Researcher: The target is signal peptidase I from Enterobacterales, possibly just one domain of it: MNGCLPADFYMIDHSDKTIKTGELIAFNMPKSVRFIPENERVIKIVAGVGGDKLKVTMDGVYNGDKFFEANARRISKKYSIPSILIEKELIIPEGEVFLIGQTDHSWDSRFWGTVKLNSVIGKTYAIF

The starting design is a 63-residue minibinder: MKERLELVAEGLVKQKDGSWYYSEDGRSLYVYYDPKNDEYVLDLRTKKGRYLIRVPAEIFTIS

Backbone model:
């Protein structure tokens, strides 16, 4: 499920669907993307919510004064994804969230885009 | 809204007594049922210390 984050165990609170930048959430993958089948349960960090302006770089994602470090170069090289397809500025659509992992193996919104809020299962906590 | 807490537990090994256990790199997680309180106990031991998390059994699942 979640090989792209540093913790081994997670607690998902199914009763808390609040979305806050900087926090972990669990969600159902709304459509198949490369390496992640539809409806697979995934845990990622929220880098932005609807209305936020993001700058995606090869070194991470800027959201105003916040920087979410995430090195895209390993994935870019391994799967031949040129930086022009990764680096961009965007305004997140209302009702959607932009998700990232913390490892250089994370397959996330930098590569496959935002997800809708109805895909969110709940707020998630890391347990070591 | 219905409360439900789910422990995502790849790597936990279910024991004969119905508890779960994991140990690696100086860390361990032991999960067991406490019938006196109708709770699950997550007994986390790390290099920094021991932490207990108690969750009512009616809202707790392990997957």
């Amino acid at each position: 499920m979640n090989g792209c984050l540093p913790a081994d165990f997670y607690m998902i609170d199914h009763s808390d669907k609040t979305i806050k930048t900087g926090e972990l959430i669990a969600f159902n993958m709304p459509k198949s993307v490369r390496f992640i089948p539809e409806n697979e349960r995934v845990i990622k960090i929220v880098a932005g919510v609807g209305g936020d302006k993001l700058k995606v770089t090869m070194d991470g994602v800027y959201n105003g004064d916040k920087f979410f470090e995430a090195n895209a170069r390993r994935i870019s090289k391994k799967y031949s994804i040129p930086s022009i397809l990764i680096e961009k500025e965007l305004i997140i659509p209302e009702g959607e969230v932009f998700l990232i992992g913390q490892t250089d193996h994370s397959w996330d919104s930098r590569f496959w885009g935002t997800v809708k809020l109805n895909s969110v299962i709940g707020k998630t906590y890391a347990i070591f | 809204m219905k409360e439900r807490l789910e422990l995502v537990a790849e790597g936990l090994v279910k024991q004969k007594d119905g508890s779960w256990y994991y140990s690696e790199d100086g860390r361990s997680l032991y999960v067991y049922y406490d019938p006196k309180n109708d709770e699950y106990v997550l007994d986390l031991r790390t290099k920094k210390g021991r932490y207990l998390i108690r969750v009512p059994a009616e809202i707790f699942t392990i997957s």

How does it sit on the target?

Modeller: The structures and outcomes here are all computed, so each statement about binding is a prediction rather than a measurement. The binder's first strand pairs with a target strand, with backbone hydrogen bonds from binder Val8, Glu6 and the nearby loop residue Arg4 to target Tyr10, Ile12 and His14, respectively. Binder side chains cover a hydrophobic surface formed by target Phe9, Met11, Ile127 and Phe128, while binder Glu6 and Arg27 form salt bridges with target Arg41 and Asp8. Each design is compared with the template, meaning the best design so far.

Researcher: Binder Leu5, in the first strand, rests against target Met11 and Asp13. What does L5N do?

Modeller: It is expected to reduce affinity sharply, and the binder cannot be placed reliably. Asparagine is polar and a poorer strand former, so it probably suits neither this strand nor the neighbouring methionine.

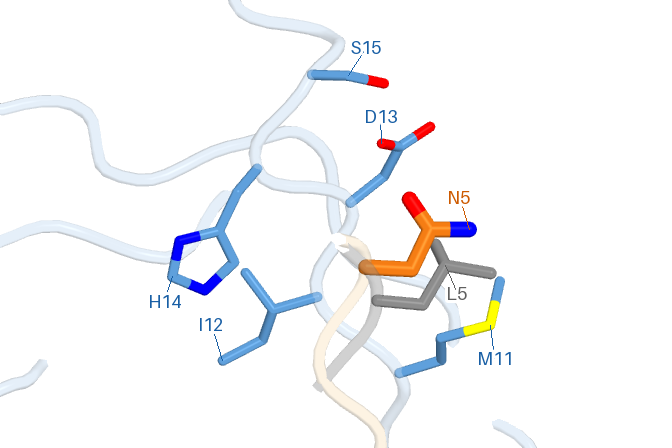
L5N beside target Met11, Asp13 and their neighbours, with the old side chain gray, the new one orange and target residues blue. Throughout, dashed lines are the polar contacts of just the one model drawn; the description keeps to bonds found in a majority of the models.

Researcher: Binder Ala9 sits in a loop and only grazes target Phe9. What about A9L?

Modeller: Reduced affinity is expected. There is no dependable bound structure to inspect, but leucine may need more room than this loop offers.

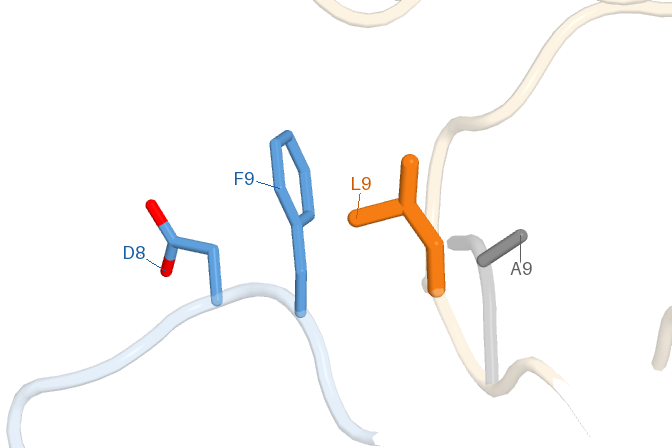
A9L with target Asp8 and Phe9.

Researcher: In the first strand, binder Glu6 pairs with target Ile12, hydrogen-bonds to His14 and forms the salt bridge with Arg41. How does E6G fare?

Modeller: The prediction is a large reduction in affinity, with the binding mode left uncertain. Glycine removes the side-chain interactions, and its flexibility probably loosens the strand pairing too.

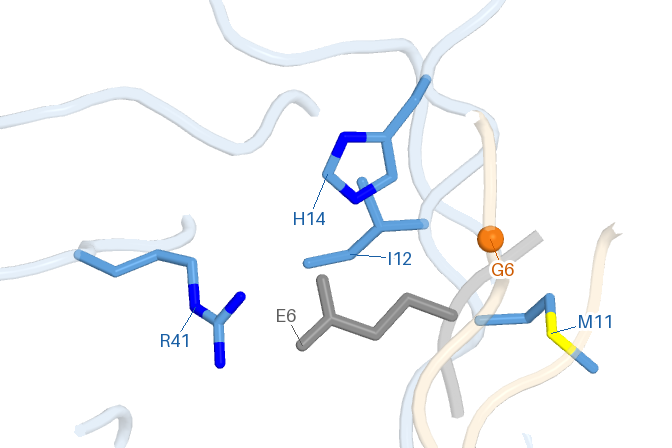
E6G laid onto the earlier design's pose, with target Met11, Ile12, His14 and Arg41.

Researcher: And F60D, where the binder's seventh strand meets target Met11?

Modeller: That mutation is expected to reduce affinity greatly. No trustworthy complex emerges, plausibly because a short, charged side chain cannot replace an aromatic ring against methionine.

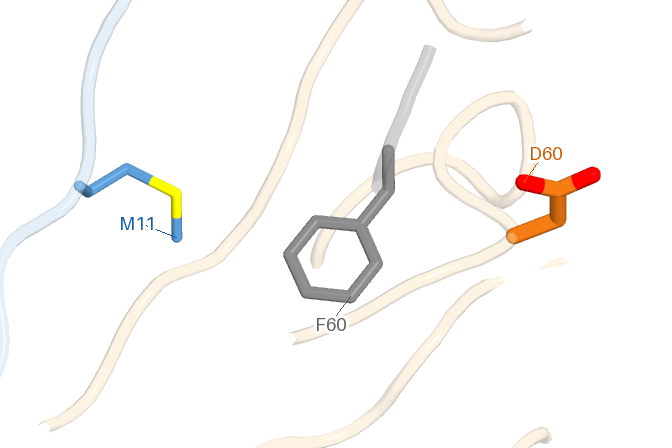
F60D superimposed on the earlier design's pose, beside target Met11.

Researcher: Binder loop residue Glu10 lightly brushes target Met1, Asp8 and Phe9. What happens with E10P?

Modeller: It is expected to enhance affinity, and this design becomes the template. Binder Pro10 and Ala9 both settle against target Phe9, although binder Leu12 leaves that ring and binder Val8 loses its packing against target Tyr10. Proline may hold the loop in a suitable shape while giving the ring a nonpolar partner.

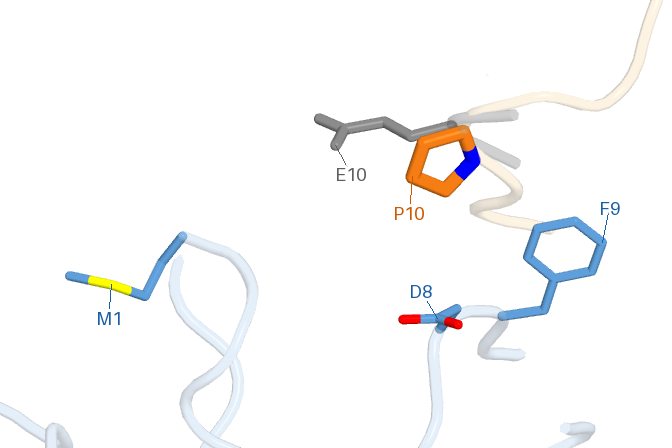
E10P with target Met1, Asp8 and Phe9.

Researcher: Near the binder's N-terminus, Glu3 now makes only marginal contact with target Ser15. What about E3R?

Modeller: Predicted affinity is essentially unchanged, so the template keeps Glu3. The arginine contacts target Ser15 and forms a salt bridge with Asp13, but an ion pair on a probably mobile, wet loop may be worth little.

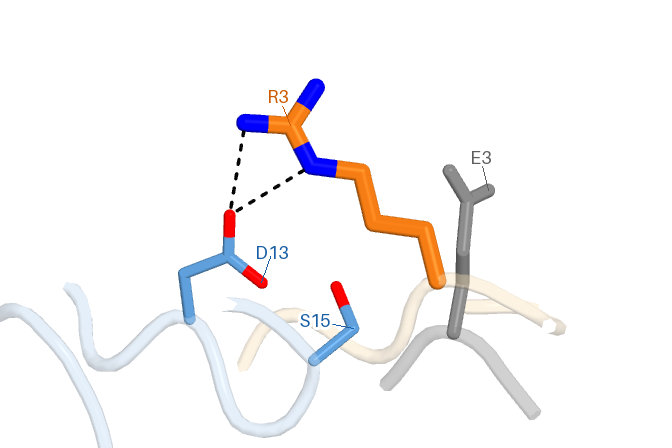
E3R with target Asp13 and Ser15.

Researcher: With binder Ala9 now lying against target Phe9, what does A9F do?

Modeller: Affinity is expected to fall steeply, and the binder has no reliable placement. Aromatic rings can stack, but this position probably lacks the space for one.

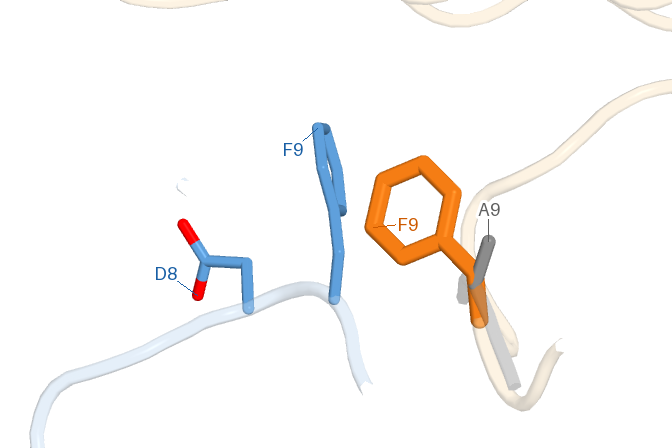
A9F with target Asp8 and Phe9.

Researcher: In this template, Arg27 on the binder's fourth strand leans on target Phe128. How does R27F compare?

Modeller: It is expected to reduce affinity. The new ring touches target Leu5 and Phe128, but binder Tyr22 loses its own contact with Phe128, and binder Arg4 shifts its packing from target His14 to Ser15. Losing the positive charge near target Asp8 may matter, although this template shows no salt bridge there.

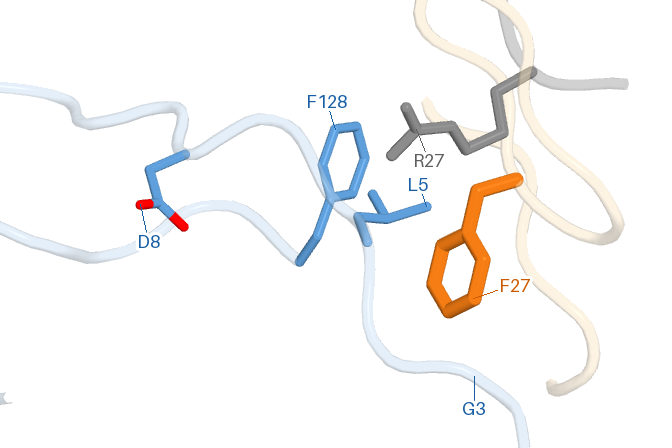
R27F with target Gly3, Leu5, Asp8 and Phe128.

Researcher: Back at binder Glu6, which engages target Ile12, His14 and Arg41, what about E6V?

Modeller: The expectation is lower affinity. Valine keeps the backbone bond to target Ile12 and touches His14, but loses the His14 hydrogen bond and the Arg41 salt bridge. Binder Arg4 gains polar contacts with target Asp13 and Ser15, apparently too little to replace the carboxylate.

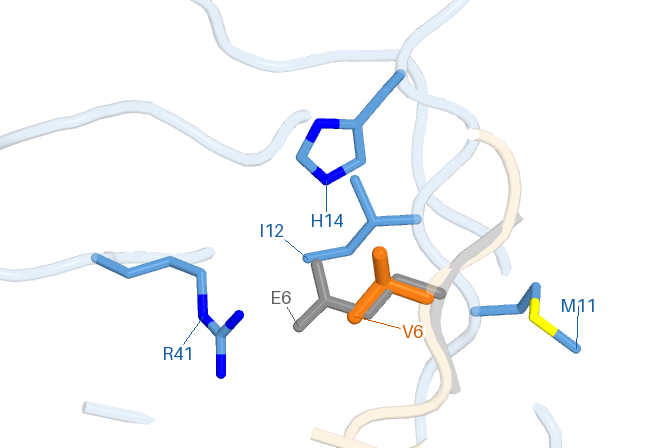
E6V with target Met11, Ile12, His14 and Arg41.

Researcher: F60Y adds a hydroxyl to the binder ring that contacts target Met11. What follows?

Modeller: A large drop in affinity is predicted, with no credible bound arrangement. Taken with F60D, this suggests that the site tolerates polar groups poorly, whether at the interface or within the binder's own fold.

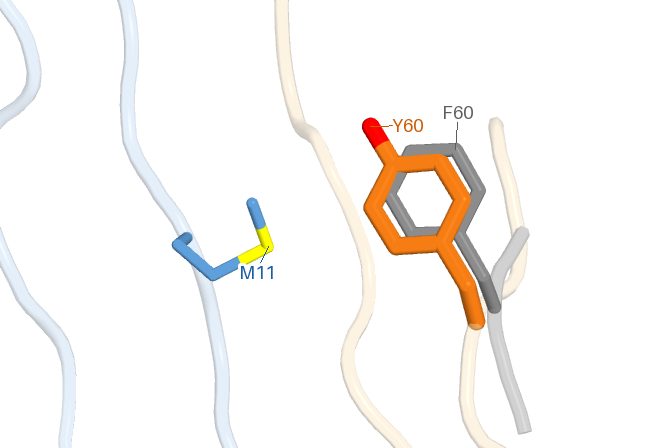
F60Y with target Met11.

Researcher: Binder Val8, in the first strand, bonds to the backbone of target Tyr10 and touches Ile12. What does V8R do?

Modeller: This design is expected to have reduced affinity. Arginine keeps the strand bond and adds a hydrogen bond to the backbone of target Arg41, but gives up the Ile12 contact. Compact hydrophobic packing seems more valuable here.

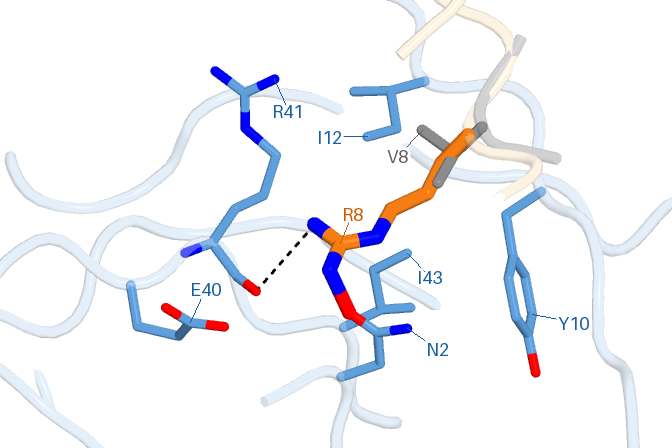
V8R with target Tyr10, Ile12, Arg41 and surrounding residues.

Researcher: How about A9I, again replacing the binder alanine next to target Phe9?

Modeller: It is expected to reduce affinity severely, and the complex cannot be modelled with confidence. Leucine, phenylalanine and isoleucine all rank below alanine, which points to a size limit.

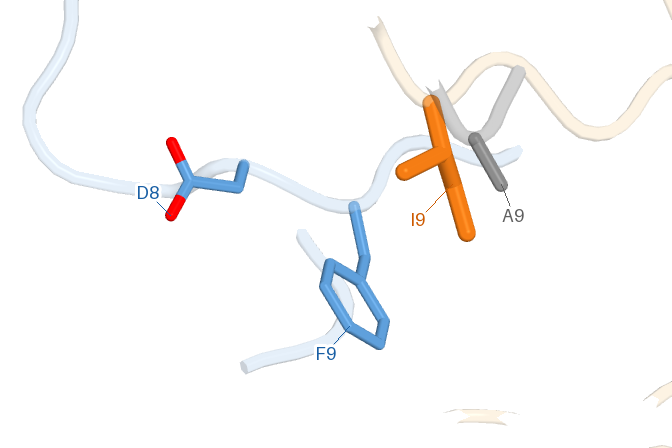
A9I with target Asp8 and Phe9.

Researcher: Binder loop residue Arg4 lies against target His14 and shares a backbone hydrogen bond with it. And R4G?

Modeller: Expected affinity stays about level, and the template retains Arg4. Glycine loses the packing but preserves the backbone bond, so the side chain probably contributes little in this template.

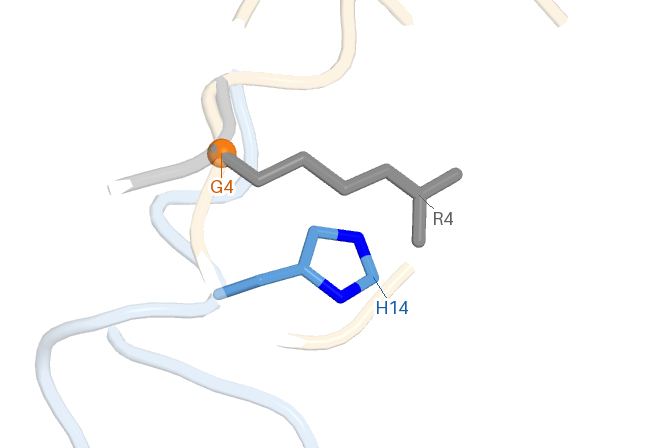
R4G with target His14.

Researcher: Leu44, on the binder's fifth strand, contacts target Ile127 and Phe128. What comes of L44V?

Modeller: Enhanced affinity is expected, so L44V joins E10P in the template. Valine keeps both contacts, and binder Thr46 now reaches target Phe128, while binder Leu7 loses touch with target Met11. The shorter, strand-favoring side chain may let the sheet sit closer to the target's end.

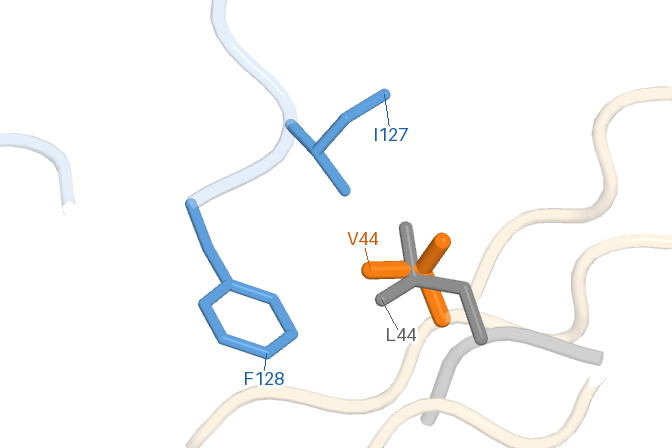
L44V with target Ile127 and Phe128.

Researcher: Tyr22, on the binder's third strand, touches both target Phe9 and Phe128. What about Y22I?

Modeller: That is expected to reduce affinity. Isoleucine holds on to target Phe9 but loses Phe128, suggesting that it lacks the reach to span the two rings.

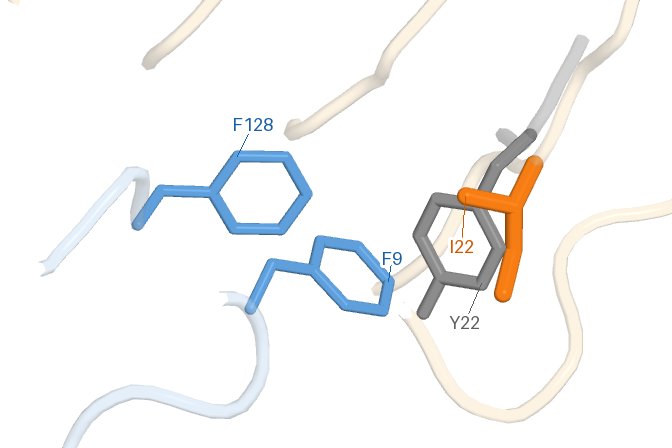
Y22I with target Phe9 and Phe128.

Researcher: Binder Glu6 still bonds with target Ile12, His14 and Arg41. How does E6S fare?

Modeller: Predicted affinity goes down. Serine preserves the backbone bond to target Ile12 and a hydrogen bond to His14, leaving the missing Arg41 salt bridge as the likeliest cause. Neither glycine nor valine can supply that charge either.

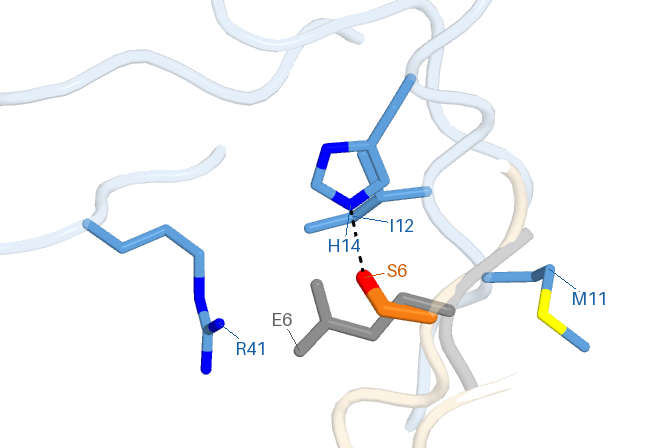
E6S with target Met11, Ile12, His14 and Arg41.

Researcher: Binder Arg27 now has a salt bridge to target Asp8 as well as its Phe128 contact. What does R27L do?

Modeller: A reduction in affinity is expected. Leucine touches target Pro6 and Phe128 but cannot pair with Asp8. As with R27F, a purely hydrophobic residue seems a poor substitute for one offering both a long aliphatic stem and a charge.

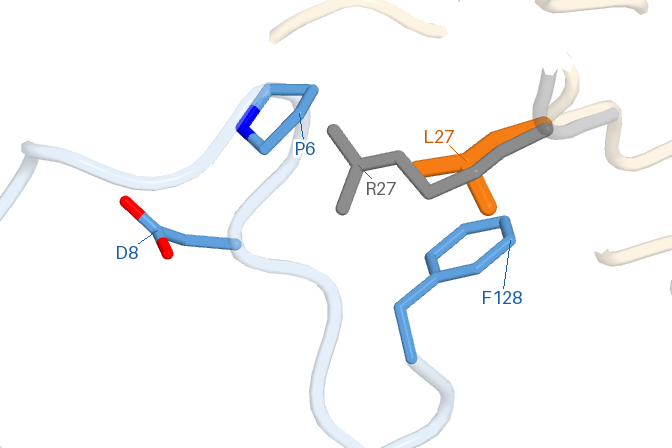
R27L with target Pro6, Asp8 and Phe128.

Researcher: Binder Ile59 is in a loop with no persistent target contact. What about I59E?

Modeller: It is expected to enhance affinity and is carried into the template. The glutamate makes no lasting target contact either. Elsewhere, binder Met1 gains contact with target His14 and Ser15, binder Arg4 trades packing against target His14 for a salt bridge with Asp13, and binder Leu5 leaves target Met11. These indirect shifts do not clearly explain the gain.

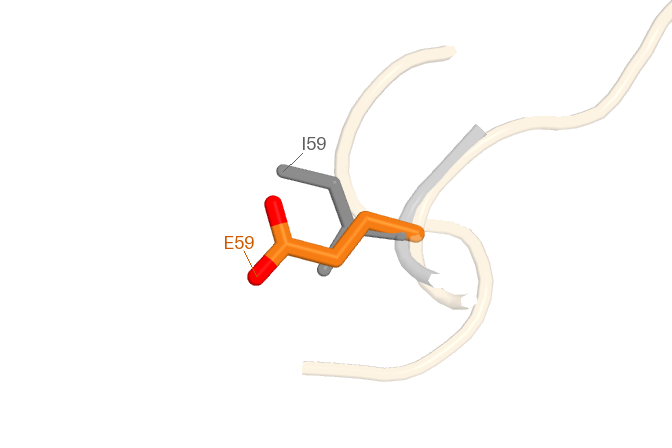
I59E, with no target residue close enough to be drawn.

Researcher: Which design ranks highest overall?

Modeller: The one combining E10P, L44V and I59E, which has a confidently modelled interface and is expected to have far higher affinity than the start: MKERLELVAPGLVKQKDGSWYYSEDGRSLYVYYDPKNDEYVLDVRTKKGRYLIRVPAEEFTIS

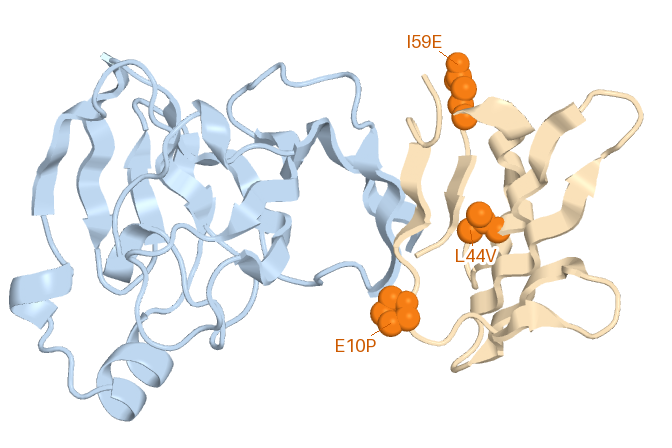
The whole final complex, with the target pale blue, the binder pale orange and the side chains that differ from the start as orange spheres.

Researcher: So what does this target want from a binder?

Modeller: The predictions favor backbone pairing along target Tyr10 to His14, supported by a nonpolar leucine at binder position 5, a glutamate at 6 for target His14 and Arg41, and a compact valine at 8 against target Ile12. Around target Phe9, they favor a small Ala9 and a rigid Pro10 in the binder's loop.

On the binder's sheet, they prefer aromatic Tyr22 spanning target Phe9 and Phe128, positive Arg27 near target Asp8, short Val44 against target Ile127 and Phe128, and nonpolar Phe60 on target Met11. Binder Leu29 also covers the two target rings, though no mutation tests it. Glutamate is preferred to isoleucine at binder position 59 for unclear reasons, while the mutations at 3 and 4 make little difference.

They argue against bulk at binder position 9, polar replacements at 5 or 60, a long charged residue at 8, a shorter one at 22, and removing the charge at 6 or 27, especially by putting glycine at 6.